# A nanobody against the strand and helices of a bacterial acyl-CoA thioesterase

A protein surface where a strand lies beside helices poses several chemical problems at once. Backbone groups need hydrogen-bond partners at the proper angle, apolar side chains need a cover of matching shape, and charged ones are costly to take out of water. The target here, a bacterial acyl-CoA thioesterase, presented such a surface to a nanobody and its three binding loops, CDR1, CDR2 and CDR3.

Target sequence: MIQNTLPIRVRYADTDKMGVSYYANYFKWFEAGRTEMLRDTGLPYAEIEKEGVALPVTEAHCKYRKPARYDELIRVISRLKEFPRASLRIDYEVFNETGELIAEGYTMHAFINAAGKPVKPPHIFLETLRRFFSDTSRG

Starting binder sequence: QLQLVESGGGLVQAGGSMRLSCAASGSIAGYVMGWHRQAPGKQRELVAAIGEGFIVEDDSVKGRFTISRDNTKNTVYLQMNSLKVEDTAVYYCARIKTNPTNLNNYWGQGTQVTVSS

A model of the two together, with the target as the first chain:
Amino acid sequence: MIQNTLPIRVRYADTDKMGVSYYANYFKWFEAGRTEMLRDTGLPYAEIEKEGVALPVTEAHCKYRKPARYDELIRVISRLKEFPRASLRIDYEVFNETGELIAEGYTMHAFINAAGKPVKPPHIFLETLRRFFSDTSRG
Amino acid sequence: QLQLVESGGGLVQAGGSMRLSCAASGSIAGYVMGWHRQAPGKQRELVAAIGEGFIVEDDSVKGRFTISRDNTKNTVYLQMNSLKVEDTAVYYCARIKTNPTNLNNYWGQGTQVTVSS
């Protein structure tokens, strides 16, 4: 299992006039978290694109428990729990400064080529991640 | 010329605890550090790794082992709890290469952990 923790400052532009973040911003924060997680493995998203493969989101889910407020420092935890096969699942938890869970969710991603057709994950993607999984975890 | 020196291994009964340390001869800040293990007749496998906001944990040790680091001491730790006989292995500290153009990790010499029933 791979995990990244990303601190994010809630910006004024992300909030309504009551200082509470709009619900869709959690998906932007999820995207920031998974981007940094991939960077930590040594494979930034731009390197995946050089292989001619895109990683579109096919499903996104967020359960909202507590509000995120303007100028709070939240922590986005991104987890890759299973070695990817035909698709990629990433799980998320978001905590506020006091350590309370304020949101949780997941995203599902497909691997597609430039023609929009499903493909297997690129070899460089799998090789990069293999260094962080055991043989039993990779199946 | 980075050197990694593991310590803290030895004999422990099943269900016991042990803490491994890995002292680096240079800075570990900004690098991904890891613990691997190799049981007799098996390939070396990743146990856990740690970076800046980044943790890797093998499923076989989930909830039992905790990796940590102290950048001011250039030291990486592995706290091992609820030890099982199958955890018996030589444990290696590593600085894990994340650049795809350079495939060689830096390795320590290893420390033996033996878990008796």
């Amino acid at each position: 299992m791979i995990q990244n923790t990303l601190p994010i400052r809630v910006r004024y532009a992300d909030t309504d006039k009551m200082g509470v973040s709009y619900y869709a911003n959690y998906f932007k924060w999820f995207e920031a978290g998974r981007t940094e997680m991939l960077r930590d493995t040594g494979l930034p998203y731009a390197e995946i694109e050089k292989e001619g493969v895109a990683l579109p989101v096919t499903e996104a889910h967020c359960k909202y428990r507590k509000p995120a407020r303007y100028d709070e420092l939240i922590r986005v935890i991104s987890r890759l729990k299973e070695f990817p096969r035909a698709s990629l699942r990433i799980d998320y938890e978001v905590f506020n400064e006091t350590g309370e869970l304020i949101a949780e969710g997941y995203t599902m991603h497909a691997f597609i080529n430039a023609a929009g057709k499903p493909v297997k994950p690129p070899h460089i993607f799998l090789e990069t991640l293999r260094r962080f999984f055991s043989d039993t975890s990779r199946g | 010329q980075l050197q990694l020196v593991e310590s803290g291994g030895g004999l422990v009964q099943a269900g016991g605890s042990m803490r491994l340390s890995c002292a680096a001869s240079g800075s570990i800040a900004g690098y991904v550090m890891g613990w691997h293990r190799q049981a007799p007749g098996k390939q070396r496998e990743l146990v856990a790794a740690i970076g800046e906001g980044f943790i890797v944990e093998d499923d076989s040790v989930k909830g039992r082992f905790t990796i940590s680091r102290d950048n001011t001491k250039n030291t990486v730790y592995l706290q091992m709890n609820s030890l099982k006989v199958e955890d018996t292995a030589v444990y290696y500290c590593a600085r894990i290469k994340t650049n795809p153009t350079n495939l060689n990790n830096y390795w320590g010499q290893g420390t033996q952990v033996t878990v008796s029933s």

All complexes were modelled, and all binding outcomes were predicted from them rather than measured. Numbering runs sequentially along each chain and follows no antibody scheme. Each mutant was made from the best design so far and compared with it.

## Polar and apolar positions in CDR2 and CDR3

With Thr98Asp in CDR3, the binder was predicted to form its complex less readily. The substitution put a negative charge in place of a small neutral side chain. Neither the starting design nor the mutant could be placed reliably on the target, so no contact explained the loss.

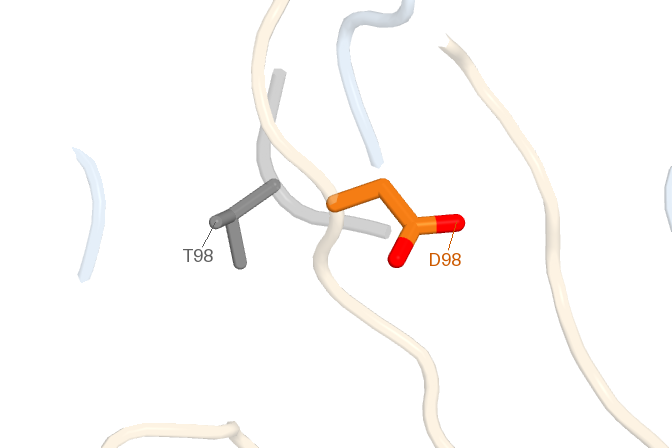
Thr98Asp, with the old binder laid onto the new pose, the old side chain gray and the new one orange; target residues, blue in close-ups, are too distant to appear here. These views use one predicted model apiece and draw its polar contacts as dashes; the text goes by what most predictions agree on, which may be fewer bonds.

After Gly53Asn + Phe54Gln + Asp58Gly + Pro100Leu, affinity was expected to decrease. CDR2 gained two amides while losing an aromatic ring and a charge, and CDR3 lost a rigid proline. The binding geometry remained uncertain, and no single substitution could be blamed.

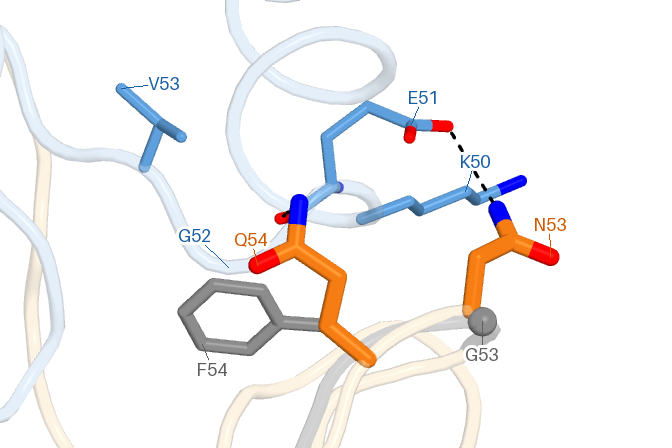
Phe54Gln and Gly53Asn near target Lys50, Glu51, Gly52 and Val53, with the old binder laid onto the new pose.

Phe54Lys, placed alone in the starting design, shifted predicted binding unfavorably. A flexible, charged chain is a poor substitute for a flat apolar ring, although without a dependable complex this could not be tied to any contact.

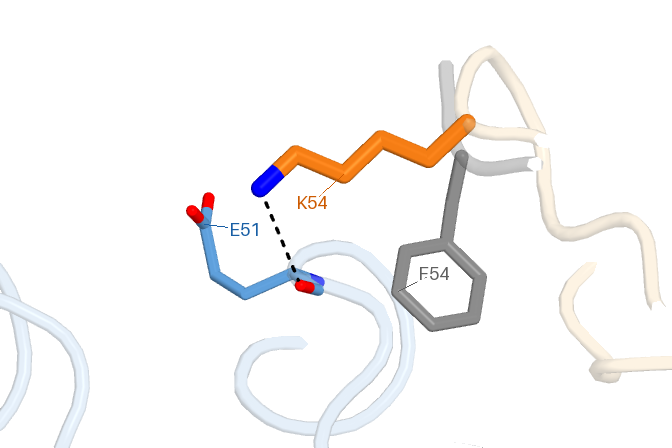
Phe54Lys near target Glu51, with the old binder laid onto the new pose.

The Gly53Ile + Phe54Leu + Glu57Asp + Asn99Leu mutant was compared with the starting design, and its modelled binding was judged worse. Adding aliphatic side chains to both loops produced no settled orientation, and the cause of the decline remained open.

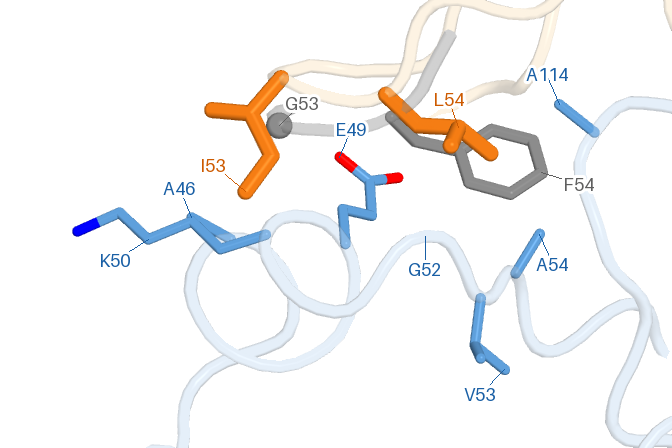
Phe54Leu and Gly53Ile near target Glu49, Lys50, Val53 and Ala54, with the old binder laid onto the new pose.

When Phe54Tyr was introduced, the computed verdict was impairment. The ring was retained and only a hydroxyl was added, but neither complex was defined well enough to show why that mattered.

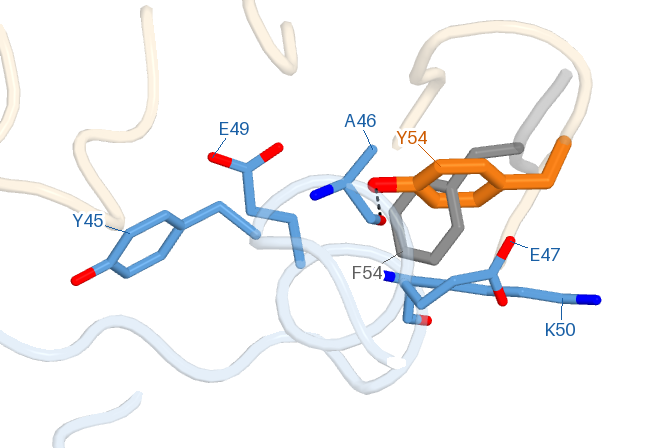
Phe54Tyr near target Tyr45, Ala46, Glu47, Glu49 and Lys50, with the old binder laid onto the new pose.

Asp58Ile left the starting design as the better predicted binder. Exchanging this CDR2 carboxylate for a branched hydrocarbon again gave no trustworthy complex to interpret. None of the substitutions up to this point was carried forward.

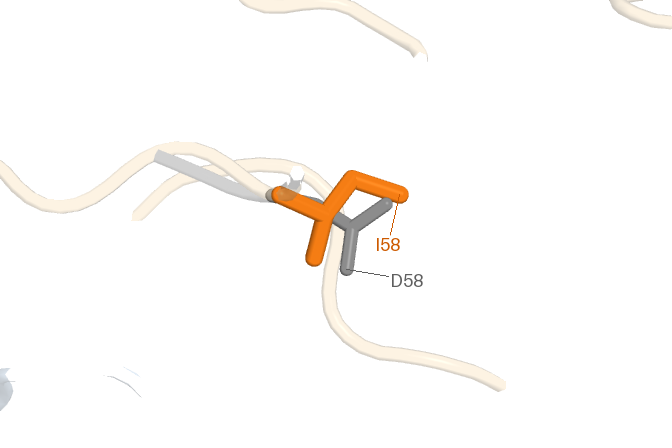
Asp58Ile, with the old binder laid onto the new pose and no target residue close enough to draw.

With Lys97Asn in CDR3, the complex was predicted to form more readily. The binder now took up a well-defined position, in which its Asn97 made a backbone hydrogen bond to target Arg131. A lysine there would have brought a positive charge near that arginine, so relief of repulsion was a plausible reason for the gain. This mutant became the best design so far.

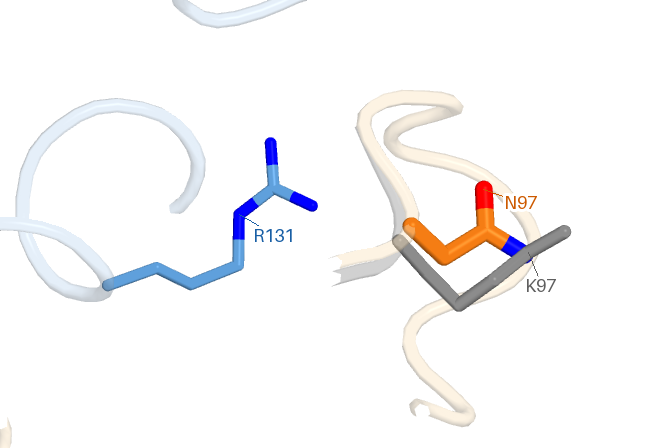
Lys97Asn beside target Arg131.

## CDR2, the target's first strand and the neighboring helices

After Phe54Tyr was made in the design carrying Asn97, affinity was expected to fall steeply. Binder Phe54 had nestled among target Ile2, Asp40, Thr41 and Phe132, bridging the strand and the helices, whereas the tyrosine mutant had no reliable placement. The hydroxyl may have lacked room, or been taken from water without finding a partner. Tyrosine had now fared worse than phenylalanine in two backgrounds.

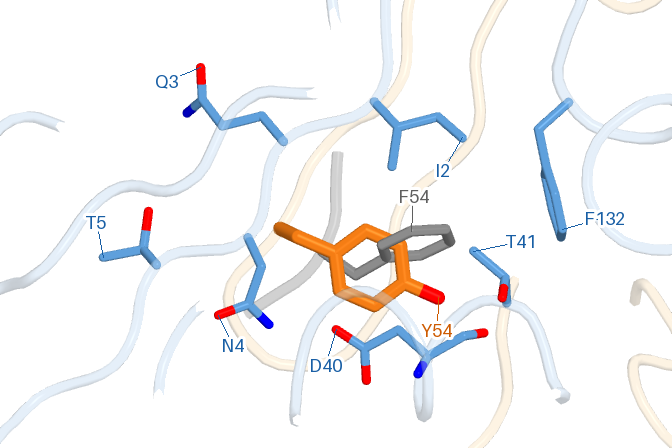
Phe54Tyr laid onto the earlier design's pose, among target Ile2, Asp40, Thr41 and Phe132.

Val56Trp, placed in the best design so far, shifted predicted binding sharply for the worse. The binder's valine had rested against target Ile2 and Phe132, and with tryptophan the complex lost its definition. Although those partners were apolar, the space beside them was probably too small for an indole.

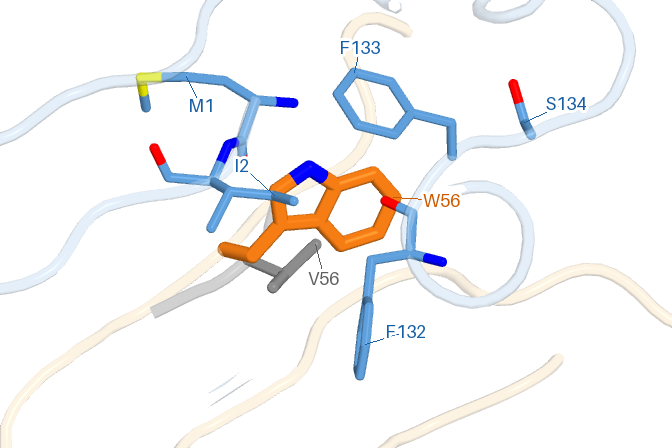
Val56Trp laid onto the earlier design's pose, near target Met1, Ile2, Phe132, Phe133 and Ser134.

The Gly53Ser + Val56Leu + Glu57Met + Asp58Asn mutant was judged far worse in modelled binding. Beforehand, binder Gly53 and Glu57 had made backbone-to-backbone hydrogen bonds with target Thr5 and Met1, respectively, as neighboring strands do in a sheet. Binder Val56 had covered target Ile2 and Phe132, and binder Asp58 had hydrogen-bonded to target Ser134. The mutant could not be positioned with confidence, and the damage could not be divided among its substitutions.

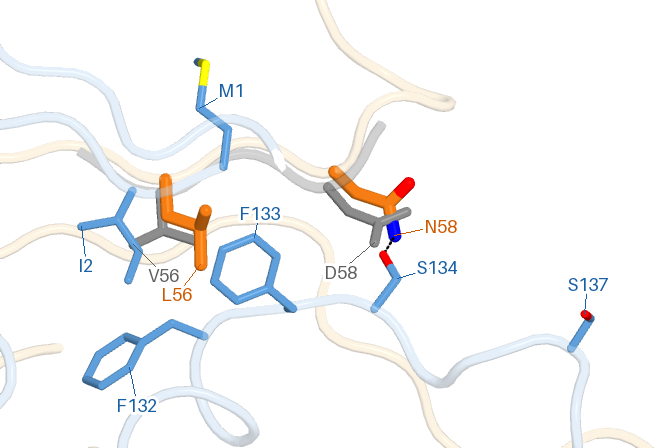
Val56Leu and Asp58Asn near target Met1, Ile2, Phe132 and Ser134.

When Gly53Leu + Phe54Leu + Val56Ile + Asp58Asn was introduced, the computed verdict was essentially no change. Binder Leu53 kept the backbone bond to target Thr5 and added packing against that residue, while binder Ile56 retained both of the valine's partners. Binder Leu54, however, reached only target Asp40 and Thr41, and binder Asn58 merely grazed target Ser134. Gains and losses may have cancelled, and the set was not kept.

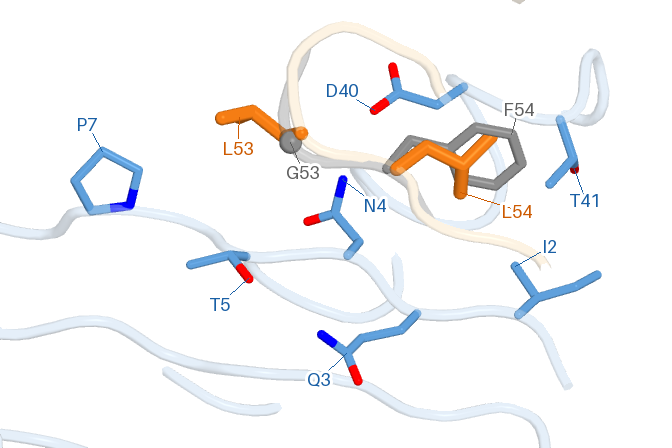
Phe54Leu and Gly53Leu with target Ile2, Thr5, Pro7, Asp40 and Thr41.

Val56Ile on its own left the best design so far as much the better predicted binder. The valine's contacts with target Ile2 and Phe132 gave way to an uncertain complex. Crowding by one more carbon was possible, but the same isoleucine had been accommodated in the preceding mutant. Its effect apparently depended on its neighbors, perhaps because leucine at binder position 54 left room that phenylalanine did not.

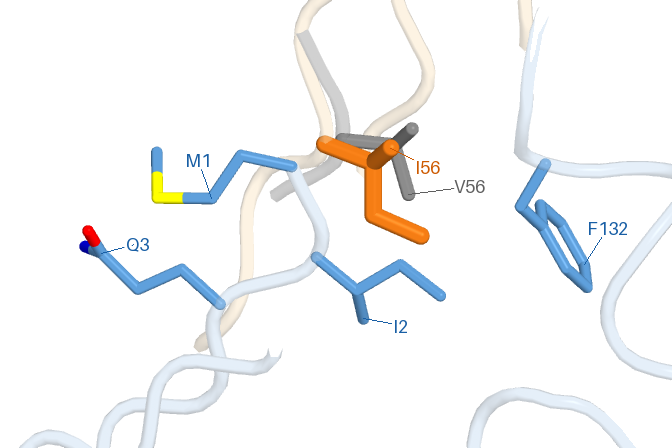
Val56Ile laid onto the earlier design's pose, near target Met1, Ile2, Gln3 and Phe132.

With Ile55Leu, the complex was predicted to form far more readily, and the substitution was carried forward. Binder residue 55 made the same backbone-to-backbone hydrogen bond with target Gln3 before and after, so the contacts did not explain the gain. Moving the side-chain branch one carbon away from the backbone may have eased the local fit.

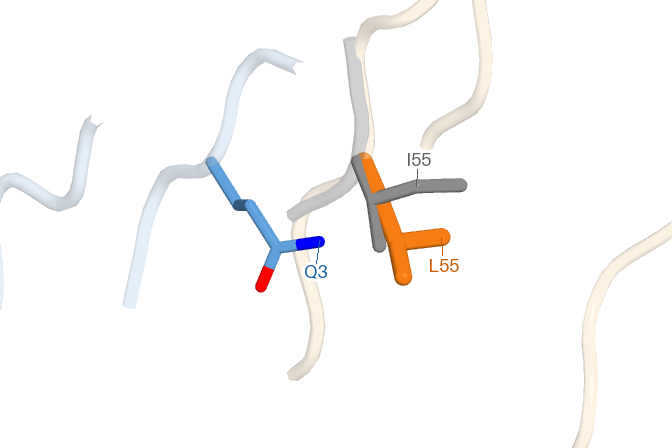
Ile55Leu beside target Gln3.

## The loops around target Thr41 and Phe132

After Phe54Arg + Glu57Asp + Ile96Trp + Asn97Gly, affinity was expected to decrease greatly. Binder Phe54 and Ile96 had both leaned on target Phe132, while binder Glu57 and Asn97 had made backbone bonds to target Met1 and Arg131. No dependable arrangement remained. A charge in the ring's place, extra bulk at position 96 and a looser backbone at position 97 were all possible causes, but none was tested alone.

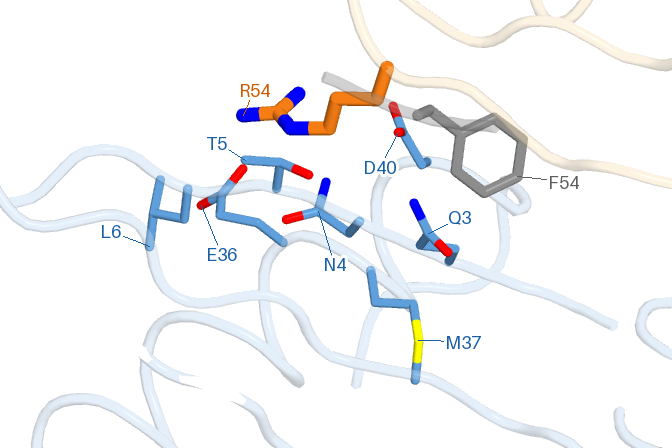
Phe54Arg near target Asn4, Thr5, Leu6, Glu36, Met37 and Asp40.

Ala29Ile + Phe54Leu + Val56Ile + Thr98Leu, placed in the best design so far, shifted predicted binding unfavorably. Binder residue 29 in CDR1 had no lasting contact in either form. Binder Ile56 still met target Ile2 and Phe132, and binder Leu98 still met target Thr41. The clearest loss was at binder position 54, where leucine touched target Asp40 but gave up Ile2, Thr41 and Phe132. That suggested a cost for removing the ring, although the other substitutions could have contributed.

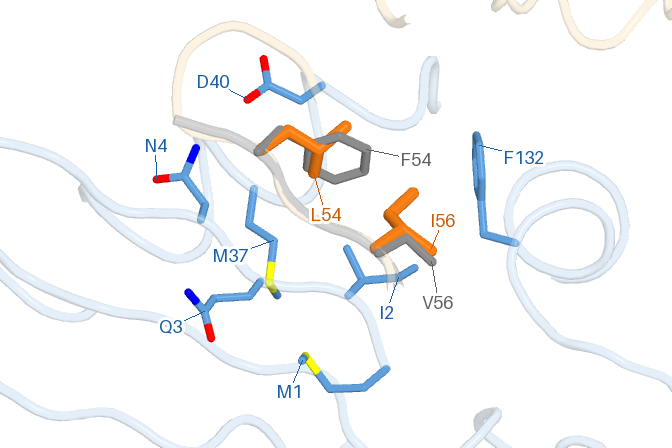
Phe54Leu and Val56Ile with target Ile2, Met37, Asp40 and Phe132.

The Val32Leu + Gly53Arg + Val56Ala + Thr101His mutant was judged far better in modelled binding. In CDR1, Val32 had only brushed target Asp40 and Phe132, whereas the longer leucine settled against Phe132. Binder Arg53 preserved the backbone bond to target Thr5 and added packing along Thr5 and Pro7, a reminder that arginine offers a long hydrocarbon stem as well as a charge. Binder Ala56 kept target Ile2 but no longer reached Phe132.

In CDR3, His101 formed a hydrogen bond to target Glu47, where threonine had found no steady partner. Unchanged binder residues also gained packing, Leu55 against target Gln3 and Pro100 against target Gly42 and Glu47. The fit thus seemed to improve across all three loops, and no one substitution could claim the credit. All four were carried forward.

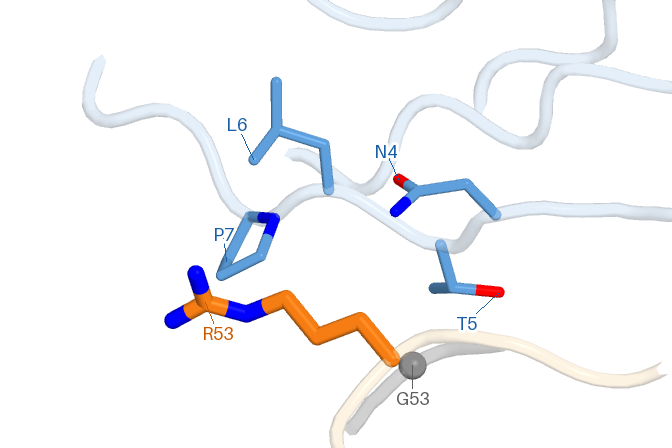
Gly53Arg alongside target Asn4, Thr5, Leu6 and Pro7.

When Thr98Leu was introduced alone, the computed verdict was impairment. The leucine kept the threonine's contact with target Thr41 and also reached Gly42, but binder Pro100 left target Gly42 and Glu47 for Leu43. The larger side chain may have nudged CDR3 out of a better fit. Binder Glu45 also ceased to lie near the like charge of target Asp135, yet that did not rescue the mutant, and Thr98 was retained.

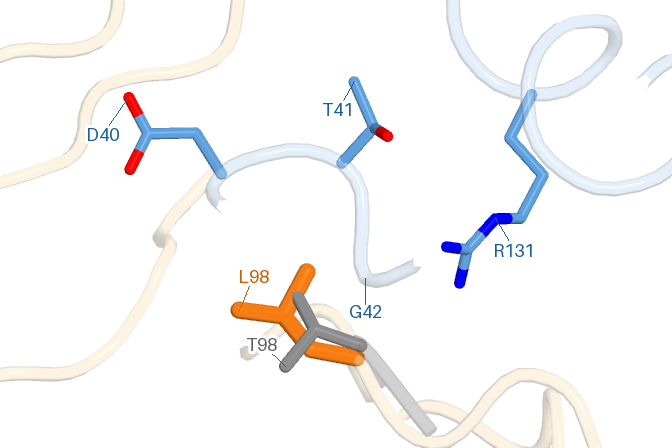
Thr98Leu with target Asp40, Thr41, Gly42 and Arg131.

Phe54Leu + Ala56Gly + Asn97Leu + Thr98Val left the best design so far as the better predicted binder. Binder Leu54 kept target Ile2, Asp40 and Thr41 and gained Asn4, but lost Phe132. Binder Gly56 only skimmed target Met1 and Ile2, where alanine had packed against Ile2. In CDR3, Val98 still met target Thr41, and Leu97 kept the backbone bond to target Arg131, which evidently did not require asparagine.

Elsewhere, binder Arg53 traded its contact with target Pro7 for packing and a salt bridge with Glu36. Binder Glu45 came against target Ser134, and binder Leu55 lost its packing against target Gln3. The new interactions apparently failed to repay the thinner apolar contact at the center, and the set was not kept.

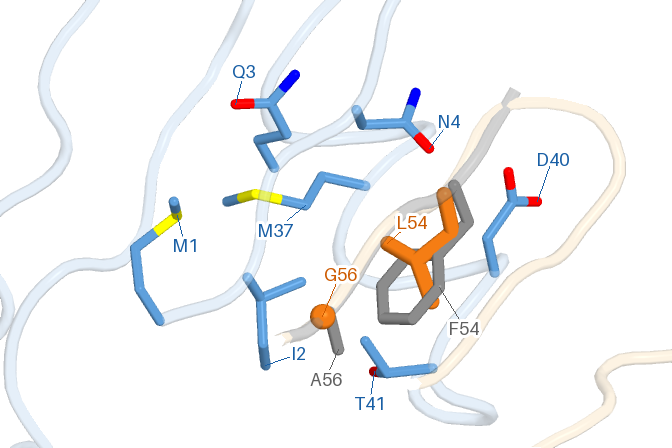
Phe54Leu and Ala56Gly with target Met1, Ile2, Asn4, Asp40 and Thr41.

## The interface as a whole

The best design overall carried Val32Leu + Gly53Arg + Ile55Leu + Val56Ala + Lys97Asn + Thr101His. It was predicted to bind far better than the starting design, and its interface was modelled with confidence.

Final binder sequence: QLQLVESGGGLVQAGGSMRLSCAASGSIAGYLMGWHRQAPGKQRELVAAIGERFLAEDDSVKGRFTISRDNTKNTVYLQMNSLKVEDTAVYYCARINTNPHNLNNYWGQGTQVTVSS

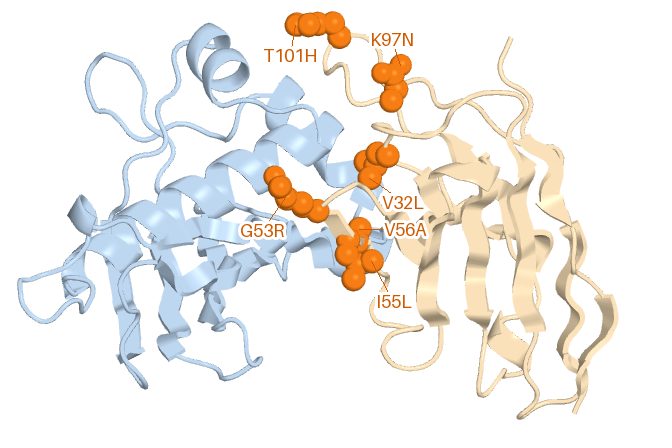
The whole final complex, with the target pale blue, the binder pale orange and the side chains that differ from the start as orange spheres.

The predictions favored a binder that paired its CDR2 backbone with the target's first strand, through binder positions 53, 55 and 57 opposite target Thr5, Gln3 and Met1. Leucine was strongly preferred to isoleucine at 55, and a long side chain at 53 extended the packing to target Pro7. Between these backbone anchors, binder Phe54 joined the strand to the helices, with a small apolar residue beside it at 56. Target Phe132 was covered by a hydrophobic cluster of binder Leu32, Phe54, Ile96 and framework Leu46.

In CDR3, the models favored neutral asparagine over lysine at 97, beside target Arg131, and compact threonine over leucine at 98, against target Thr41. Binder Pro100 rested on target Gly42, Glu47 and Ile124, binder His101 offered a hydrogen bond to target Glu47, and binder Leu103 lay against target Glu127 and Arg131.

The predictions argued against replacing binder Phe54, since no mutant lacking it came out ahead, and against enlarging position 56 while that ring was present. They gave no general reward for added hydrophobic bulk. What they favored was a paired backbone, flanked by apolar side chains sized to share the space around target Ile2 and Phe132.